User: My target is a Bacteroidota protein containing a type I restriction enzyme R protein N-terminal domain. The sequence may cover just one domain.

Target: MFSPTPLNLPPFKARISKKNNAIYIFDELRKKELVLTPEEWVRQHWINYLSMIKNYPKALMNIEGGLRLNSLQRRSDLLIYNSKGHKIVLAEFKAPHVKITQKVFEQIANYNSVHRIPYLLVSNGINHYYCKVDFDRESYEFIEEIPAYEEIG

Starting minibinder, 85 residues: MTVREALKLIMSIIQDPDGVNPSAILKEVEEYVDNNDIEEGGSMAMRWMLQIAAKHPKLSEKDRKQAEKIIKKVKKKLRERRRRQ

The predicted pose of the binder on its target:
């Protein structure tokens, strides 16, 4: 059963089904039903928000794509490309009751020291942390929201 | 103190500034930065997390300015490390 905690994200009409004692959610990226977990609930809300509200094309979104540092972020990671094939957004998601800890920031930062993705997102569906990385100026800018695809794609 | 322990202290401010003493924590983090080399990944994580802390609505202006000061120190130390290679 999904957690009762409301997310700090716009609601969407998820395709939910119930089989036996499990609840499933349809994943539009992978075109299949997944067991609905609290973390999957967060991820699917972000996919919907990014695609429907921020205009990121779903075809450019990849779950588990390219994030192999220490082999621990397989299903938690969303990687978004632009139409030129550049990686522009890296996201890490946690279940809503999981507190975001320094470990997530350390892991993403270590990955990004090599892969140099310009926009970073960490979220448990309640708290969202964004960063714009300007590698030419060696600066990290706090941003209050992920930009729309038209601004950075 | 390790970089991971310093990051954990910063995270405690992010999670609940009212439940900790941010001034004391930031003093400890600044001392760590002053006395240690910080690798690129640690520098990035620390600067990002300090920016998050600095923007927390419950953080005092004094502590926000201190966090911003530390961010500048971490950036400077990374630049100095790169010159020494």
């Amino acid at each position: 059963m999904f957690s009762p905690t409301p997310l700090n994200l716009p609601p969407f009409k998820a395709r939910i089904s119930k089989k036996n004692n499990a609840i499933y959610i349809f994943d539009e990226l992978r075109k299949k039903e997944l067991v609905l977990t609290p973390e999957e609930w967060v991820r699917q809300h972000w996919i919907n928000y990014l695609s429907m509200i921020k205009n990121y094309p779903k075809a450019l979104m990849n779950i588990e794509g390219g994030l192999r540092l220490n082999s621990l972020q397989r299903r938690s990671d969303l990687l978004i490309y632009n139409s030129k094939g550049h990686k522009i957004v890296l996201a890490e998601f946690k279940a809503p009751h999981v507190k975001i800890t320094q470990k997530v920031f350390e892991q993403i930062a270590n990955y990004n020291s090599v892969h140099r993705i310009p926009y970073l997102l960490v979220s448990n569906g309640i708290n969202h942390y964004y960063c714009k990385v300007d590698f030419d100026r060696e600066s990290y800018e706090f941003i209050e929201e992920i930009p729309a695809y038209e601004e950075i794609g | 103190m390790t970089v991971r322990e310093a990051l954990k202290l910063i995270m405690s401010i992010i999670q609940d500034p009212d439940g900790v003493n941010p001034s004391a924590i930031l003093k400890e983090v600044e001392e760590y930065v002053d006395n240690n080399d910080i690798e690129e990944g640690g520098s990035m994580a620390m600067r990002w997390m300090l920016q998050i802390a600095a923007k927390h609505p419950k953080l005092s202006e004094k502590d926000r300015k201190q966090a911003e000061k530390i961010i500048k120190k971490v950036k400077k130390k990374l630049r100095e490390r790169r010159r020494r290679q």

What is the site like?

Reply: It spans a target helix bearing Gln102, Phe105 and Glu106, strands bearing Tyr129, Tyr140 and Phe142, and nearby charged residues including Arg116 and Glu138. All structures and binding outcomes here are computed rather than measured. Each trial tests a binder mutation against the template, meaning the best design so far.

User: In what direction, if any, would Arg47→Ala move binding?

Reply: Sharply upward, by prediction, and the variant becomes the template. Arg47, in binder helix 3, hydrogen-bonds to the backbone of target Glu138 and rests against Tyr140. Alanine makes no steady contact at this stage, but binder Lys75 now engages target Tyr140, among other shifts. Removing the long side chain may let its neighbors settle more favorably.

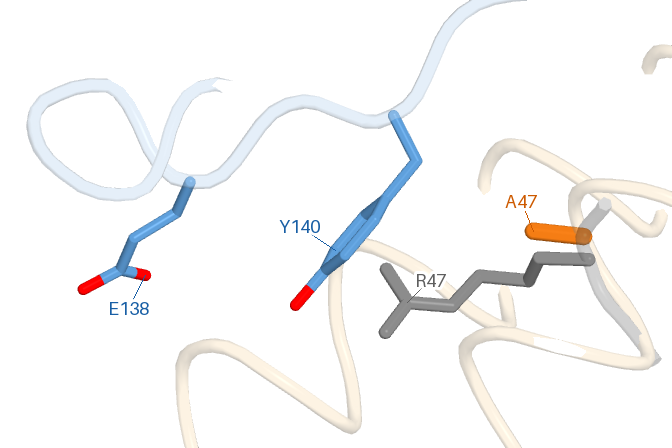
Arg47→Ala, with the old side chain in gray, the new one in orange, and target Glu138 and Tyr140 in blue. These views use one predicted model apiece and draw its polar contacts as dashes; the text counts only contacts that most of the models share.

User: I'm thinking about Lys55→Phe. Worth it?

Reply: Probably not; binding is predicted to fall steeply. Either side chain in this helix 3 position lies against target Phe142, so the ring finds no new partner. Binder Lys75 and Arg82 each lose a contact with target Tyr140, which may contribute, although Arg82 gains a salt bridge to Glu138.

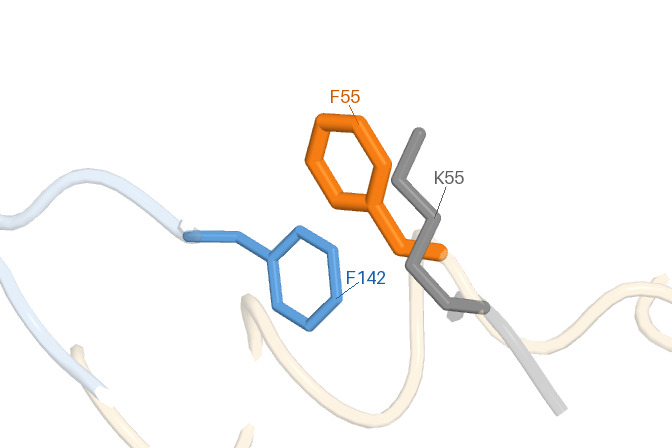
Lys55→Phe beside target Phe142.

User: What's the effect of Arg4→Tyr?

Reply: Negative, and strongly so in the prediction. Arg4, in binder helix 1, forms a salt bridge with target Glu106. Tyrosine instead leans on and hydrogen-bonds to target Gln102, while binder Met11 loses target Phe105. Giving up the Glu106 link for a bulky ring may explain the drop.

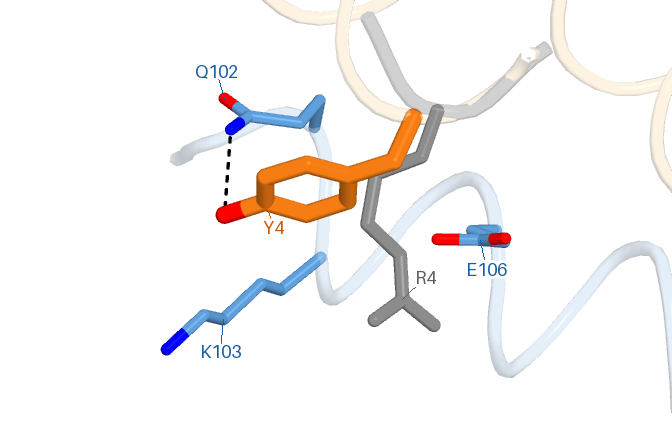
Arg4→Tyr with target Gln102, Lys103 and Glu106.

User: Is Leu7→Met predicted to strengthen or weaken binding?

Reply: It is predicted to weaken it. Both side chains reach from helix 1 to target Gln102 and Glu106, so the contacts don't explain the loss.

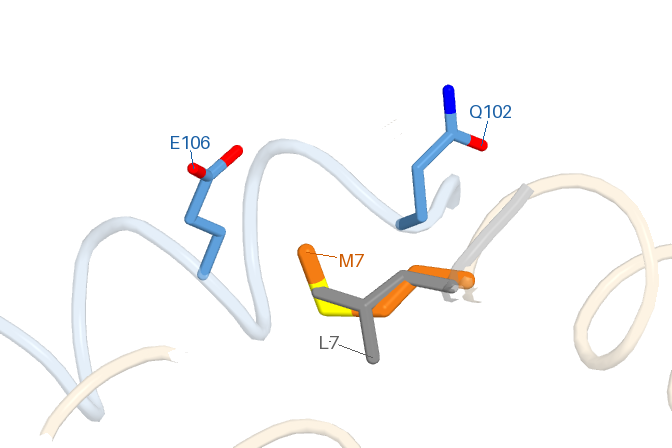
Leu7→Met beside target Gln102 and Glu106.

User: Does Ile52→Leu reduce how well the binder holds on?

Reply: Yes, the modelled hold is reduced. Both isomers sit in helix 3 against target Phe105, Tyr129 and Phe142. However, binder Gln51 stops packing against Phe142, and binder Lys75 loses its hydrogen bond to the target's Tyr140 backbone. Moving the side chain's branch point may disturb the surrounding fit.

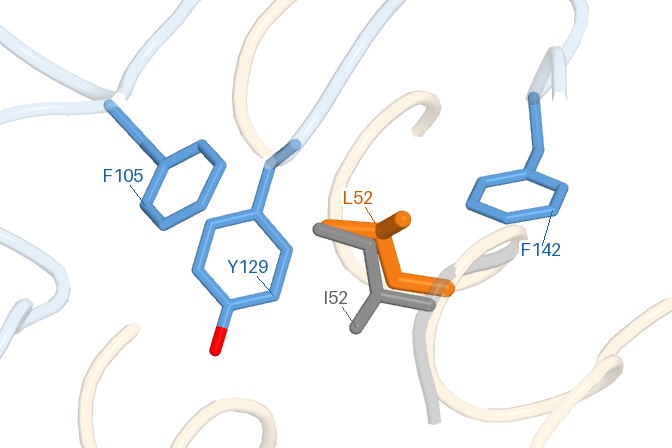
Ile52→Leu among target Phe105, Tyr129 and Phe142.

User: Is Gln51→Gly worth synthesizing if my goal is tighter binding?

Reply: Yes, likely: predicted binding improves, and the mutation joins the template. Gln51, in binder helix 3, hydrogen-bonds to the backbone of target Tyr140 and Phe142, whereas glycine only grazes Phe142. In exchange, binder Trp48 reaches Phe142, binder Glu40 hydrogen-bonds to Tyr140, and binder Arg82 pairs with target Glu138. The freed space seems to allow contacts worth more than those lost.

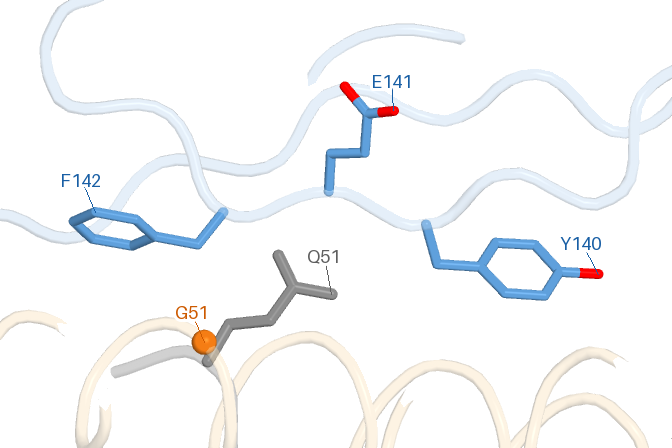
Gln51→Gly with target Tyr140, Glu141 and Phe142.

User: Which way, if any, would Ala45→Gly move binding?

Reply: Far downward, according to the prediction. Ala45, in binder helix 3, lightly brushes target Phe105, Glu106 and Ala109, and glycine keeps only the touch on Ala109. Such faint contacts hardly explain so large a loss; glycine's tendency to destabilize helices may contribute here.

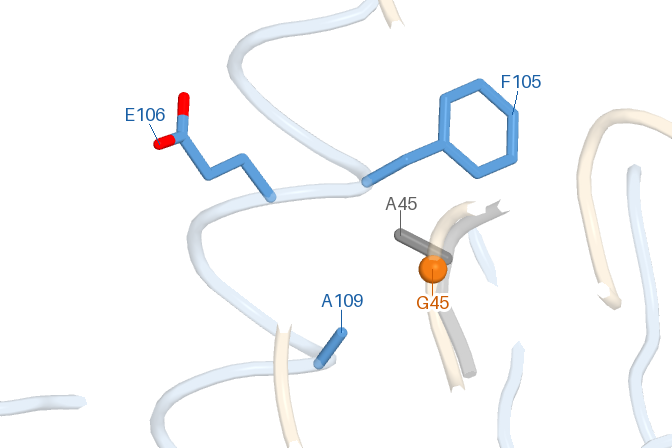
Ala45→Gly near target Phe105, Glu106 and Ala109.

User: Would Met49→Thr be worth making?

Reply: Probably not; a large fall in binding is predicted. Met49 extends from binder helix 3 to target Gln102 and Phe105. Threonine retains only Phe105, and binder Met11 loses target Ile100. The shorter, more polar side chain probably leaves this space underfilled.

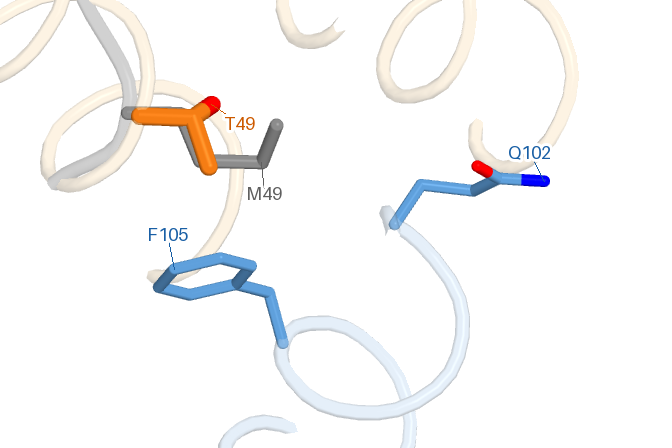
Met49→Thr beside target Gln102 and Phe105.

User: What does Glu40→Tyr do for binding?

Reply: The computed effect is negative. Glu40, in binder helix 3, forms a salt bridge with target Arg116, hydrogen-bonds to Tyr140 and rests against Ser113 and Phe135. Tyrosine merely skims target Glu138 and Tyr140. A neutral ring apparently cannot replace the carboxylate's polar network.

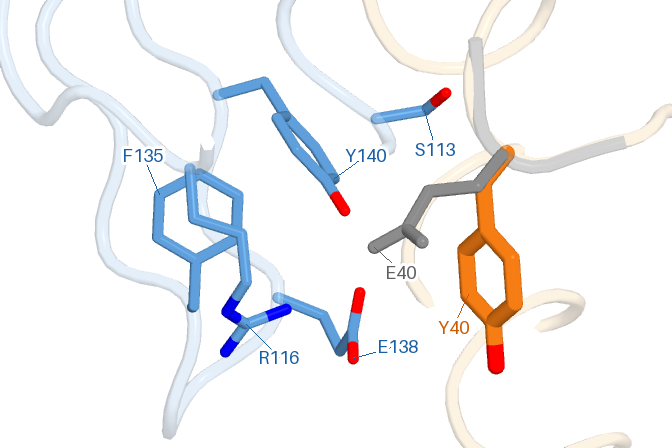
Glu40→Tyr with target Ser113, Arg116, Phe135, Glu138 and Tyr140.

User: Should I expect Arg4→Ser to strengthen or weaken binding?

Reply: It is predicted to strengthen it, so Ser4 enters the template. The salt bridge from helix 1 to target Glu106 becomes a hydrogen bond. Together with the tyrosine trial, this suggests that a polar link to Glu106 matters more than positive charge. A short side chain may also give up less freedom on binding.

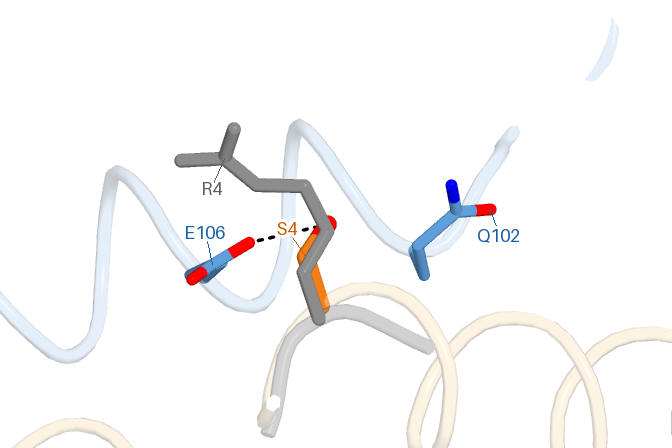
Arg4→Ser near target Gln102 and Glu106.

User: Does Leu7→Phe loosen the binder's hold?

Reply: Yes, the predicted hold is much weaker. Phenylalanine keeps leucine's contacts from helix 1 to target Gln102 and Glu106, but binder Glu40 loses target Ser113 and binder Met44 loses target Phe135. Since methionine also fares worse, leucine's particular shape may help seat the binder.

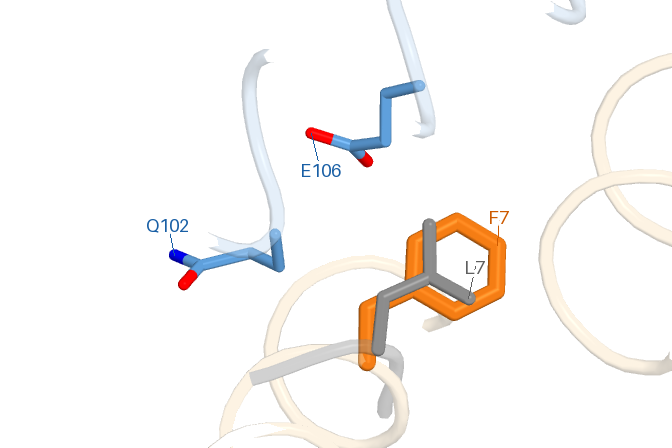
Leu7→Phe beside target Gln102 and Glu106.

User: Is Val3→Leu worth synthesizing for tighter binding?

Reply: Probably not; computed binding looks unchanged, and the template keeps valine. Either residue, early in helix 1, only brushes target Glu106, so the extra carbon seems to have little to engage.

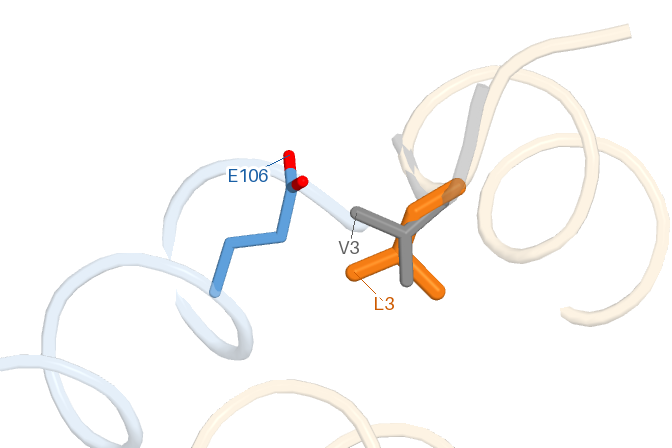
Val3→Leu near target Glu106.

User: In what direction, if any, does Gly19→Pro shift binding?

Reply: It is expected to stay about where it is, so glycine remains. Neither residue in this binder loop makes a lasting target contact, and stiffening the loop brings no apparent benefit.

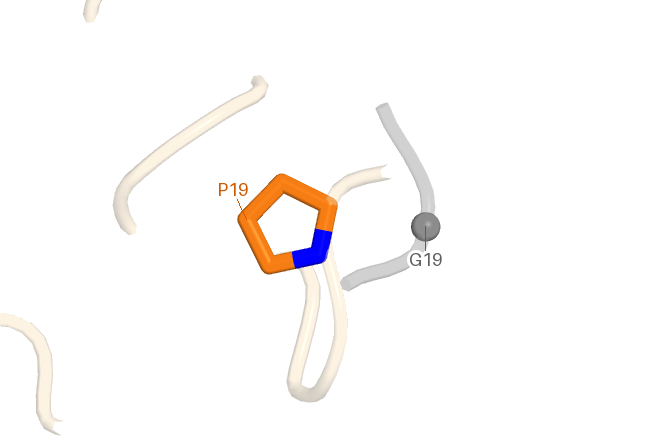
Gly19→Pro, with no target residue close enough to be drawn.

User: I'm considering Leu78→Arg. Worth it?

Reply: Probably, yes. A gain in binding is predicted, and the template takes it on. Leu78, in binder helix 4, lies against target Tyr140. Arginine instead runs alongside target Glu138 and forms a salt bridge with it. Binder Lys75 also meets Glu138, and binder Arg79 hydrogen-bonds to the target's Arg137 backbone. Positive charge plausibly suits this acidic spot.

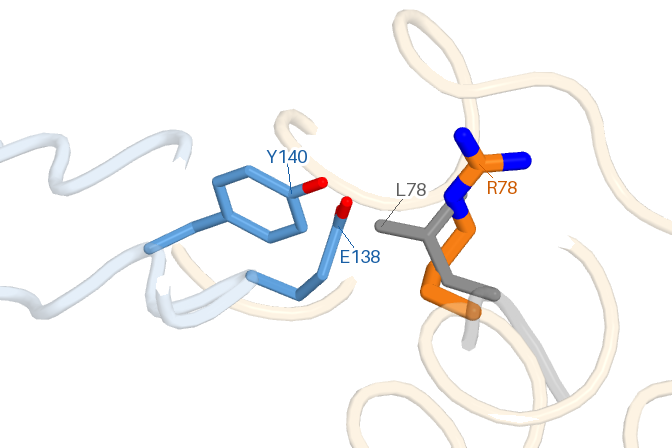
Leu78→Arg with target Glu138 and Tyr140.

User: Briefly, what's the effect of Trp48→Phe?

Reply: Strongly negative, as modelled. Trp48, in binder helix 3, nestles among target Phe105, Ile108, Leu120, Val122, Tyr129, Tyr130, Cys131 and Phe142, and hydrogen-bonds to the Tyr130 backbone. Phenylalanine has no ring NH for that bond and no longer reaches Ile108, Val122 or Phe142. Both size and hydrogen bonding probably matter, though this trial cannot separate them.

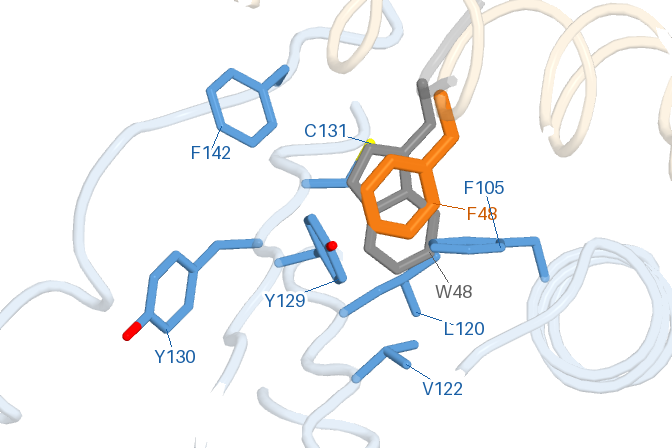
Trp48→Phe among target Phe105, Leu120, Val122, Tyr129, Tyr130, Cys131 and Phe142.

User: Is Gly42→His predicted to make binding stronger or weaker?

Reply: Weaker, the prediction says. Gly42, in binder helix 3, just grazes target Asn110, and histidine adds only a faint touch on Glu106. Elsewhere, binder Ile14 and Gln15 gain contacts while binder Glu40 and Lys75 lose some. These mixed changes offer no clear explanation.

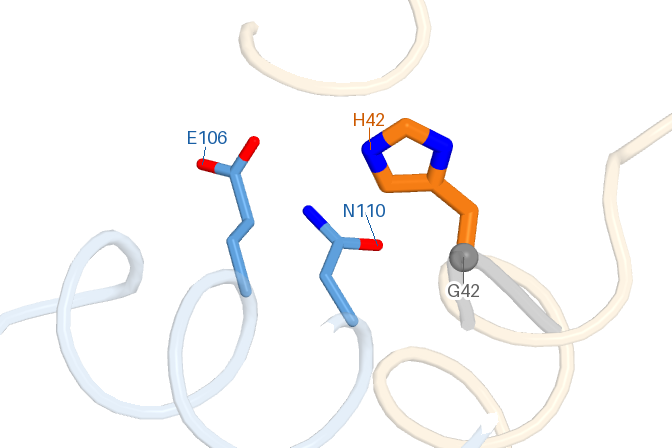
Gly42→His near target Glu106 and Asn110.

User: Does Arg78→Ile reduce the binder's grip?

Reply: Yes, the computed grip is reduced. This helix 4 position gives up its salt bridge to target Glu138 and returns to Tyr140, where leucine also sits. Both hydrophobic residues trail arginine, supporting the inference that the charge pair helps.

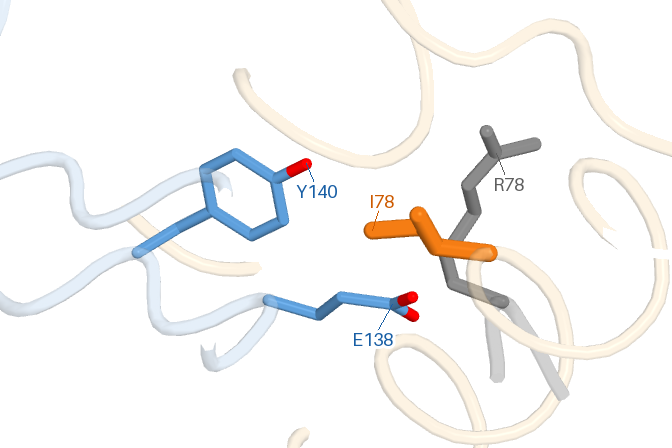
Arg78→Ile with target Glu138 and Tyr140.

User: If I want tighter binding, should I synthesize Met44→Leu?

Reply: Probably not; predicted binding is about the same, so methionine stays. From helix 3, leucine keeps methionine's contacts with target Ala109, Val133, Phe135 and Tyr140 but loses Asn112. Binder Lys55 gains a salt bridge to target Glu144, while binder Glu40 loses its hydrogen bond to Tyr140. The gains and losses may cancel.

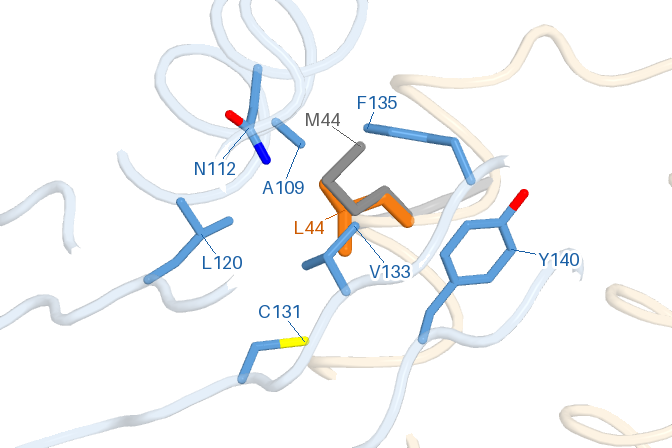
Met44→Leu among target Ala109, Asn112, Val133, Phe135 and Tyr140.

User: Which design comes out best overall?

Reply: The template carrying Arg4→Ser, Arg47→Ala, Gln51→Gly and Leu78→Arg. It is predicted to bind far better than the starting design, and its interface is modelled with confidence.

Final sequence: MTVSEALKLIMSIIQDPDGVNPSAILKEVEEYVDNNDIEEGGSMAMAWMLGIAAKHPKLSEKDRKQAEKIIKKVKKKRRERRRRQ

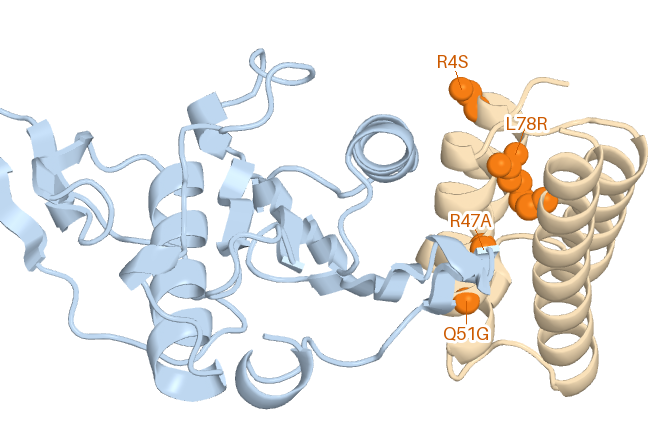
The final complex, with the target in pale blue, the binder in pale orange, and side chains that differ from the start as orange spheres.

User: What does this target want from a binder?

Reply: The predictions favor a hydrophobic center on binder helix 3. Trp48 fills a pocket and bonds to the target backbone, while Ala45, Met49 and Ile52 gather around target Phe105. Binder position 44 accepts methionine or leucine. Small residues are favored at 47 and 51, near the target strand bearing Tyr140, even at the cost of hydrogen bonds.

Around that center, they favor leucine at binder position 7 and well-matched polar partners: binder Ser4 for target Glu106, binder Glu40 for target Arg116, and binder Arg78 for target Glu138.

They argue against aromatic replacements at binder positions 4, 7, 40, 42 and 55, against shrinking 45, 48 or 49, and against hydrophobic residues at 78. At 7 and 52, even conservative swaps lower predicted binding.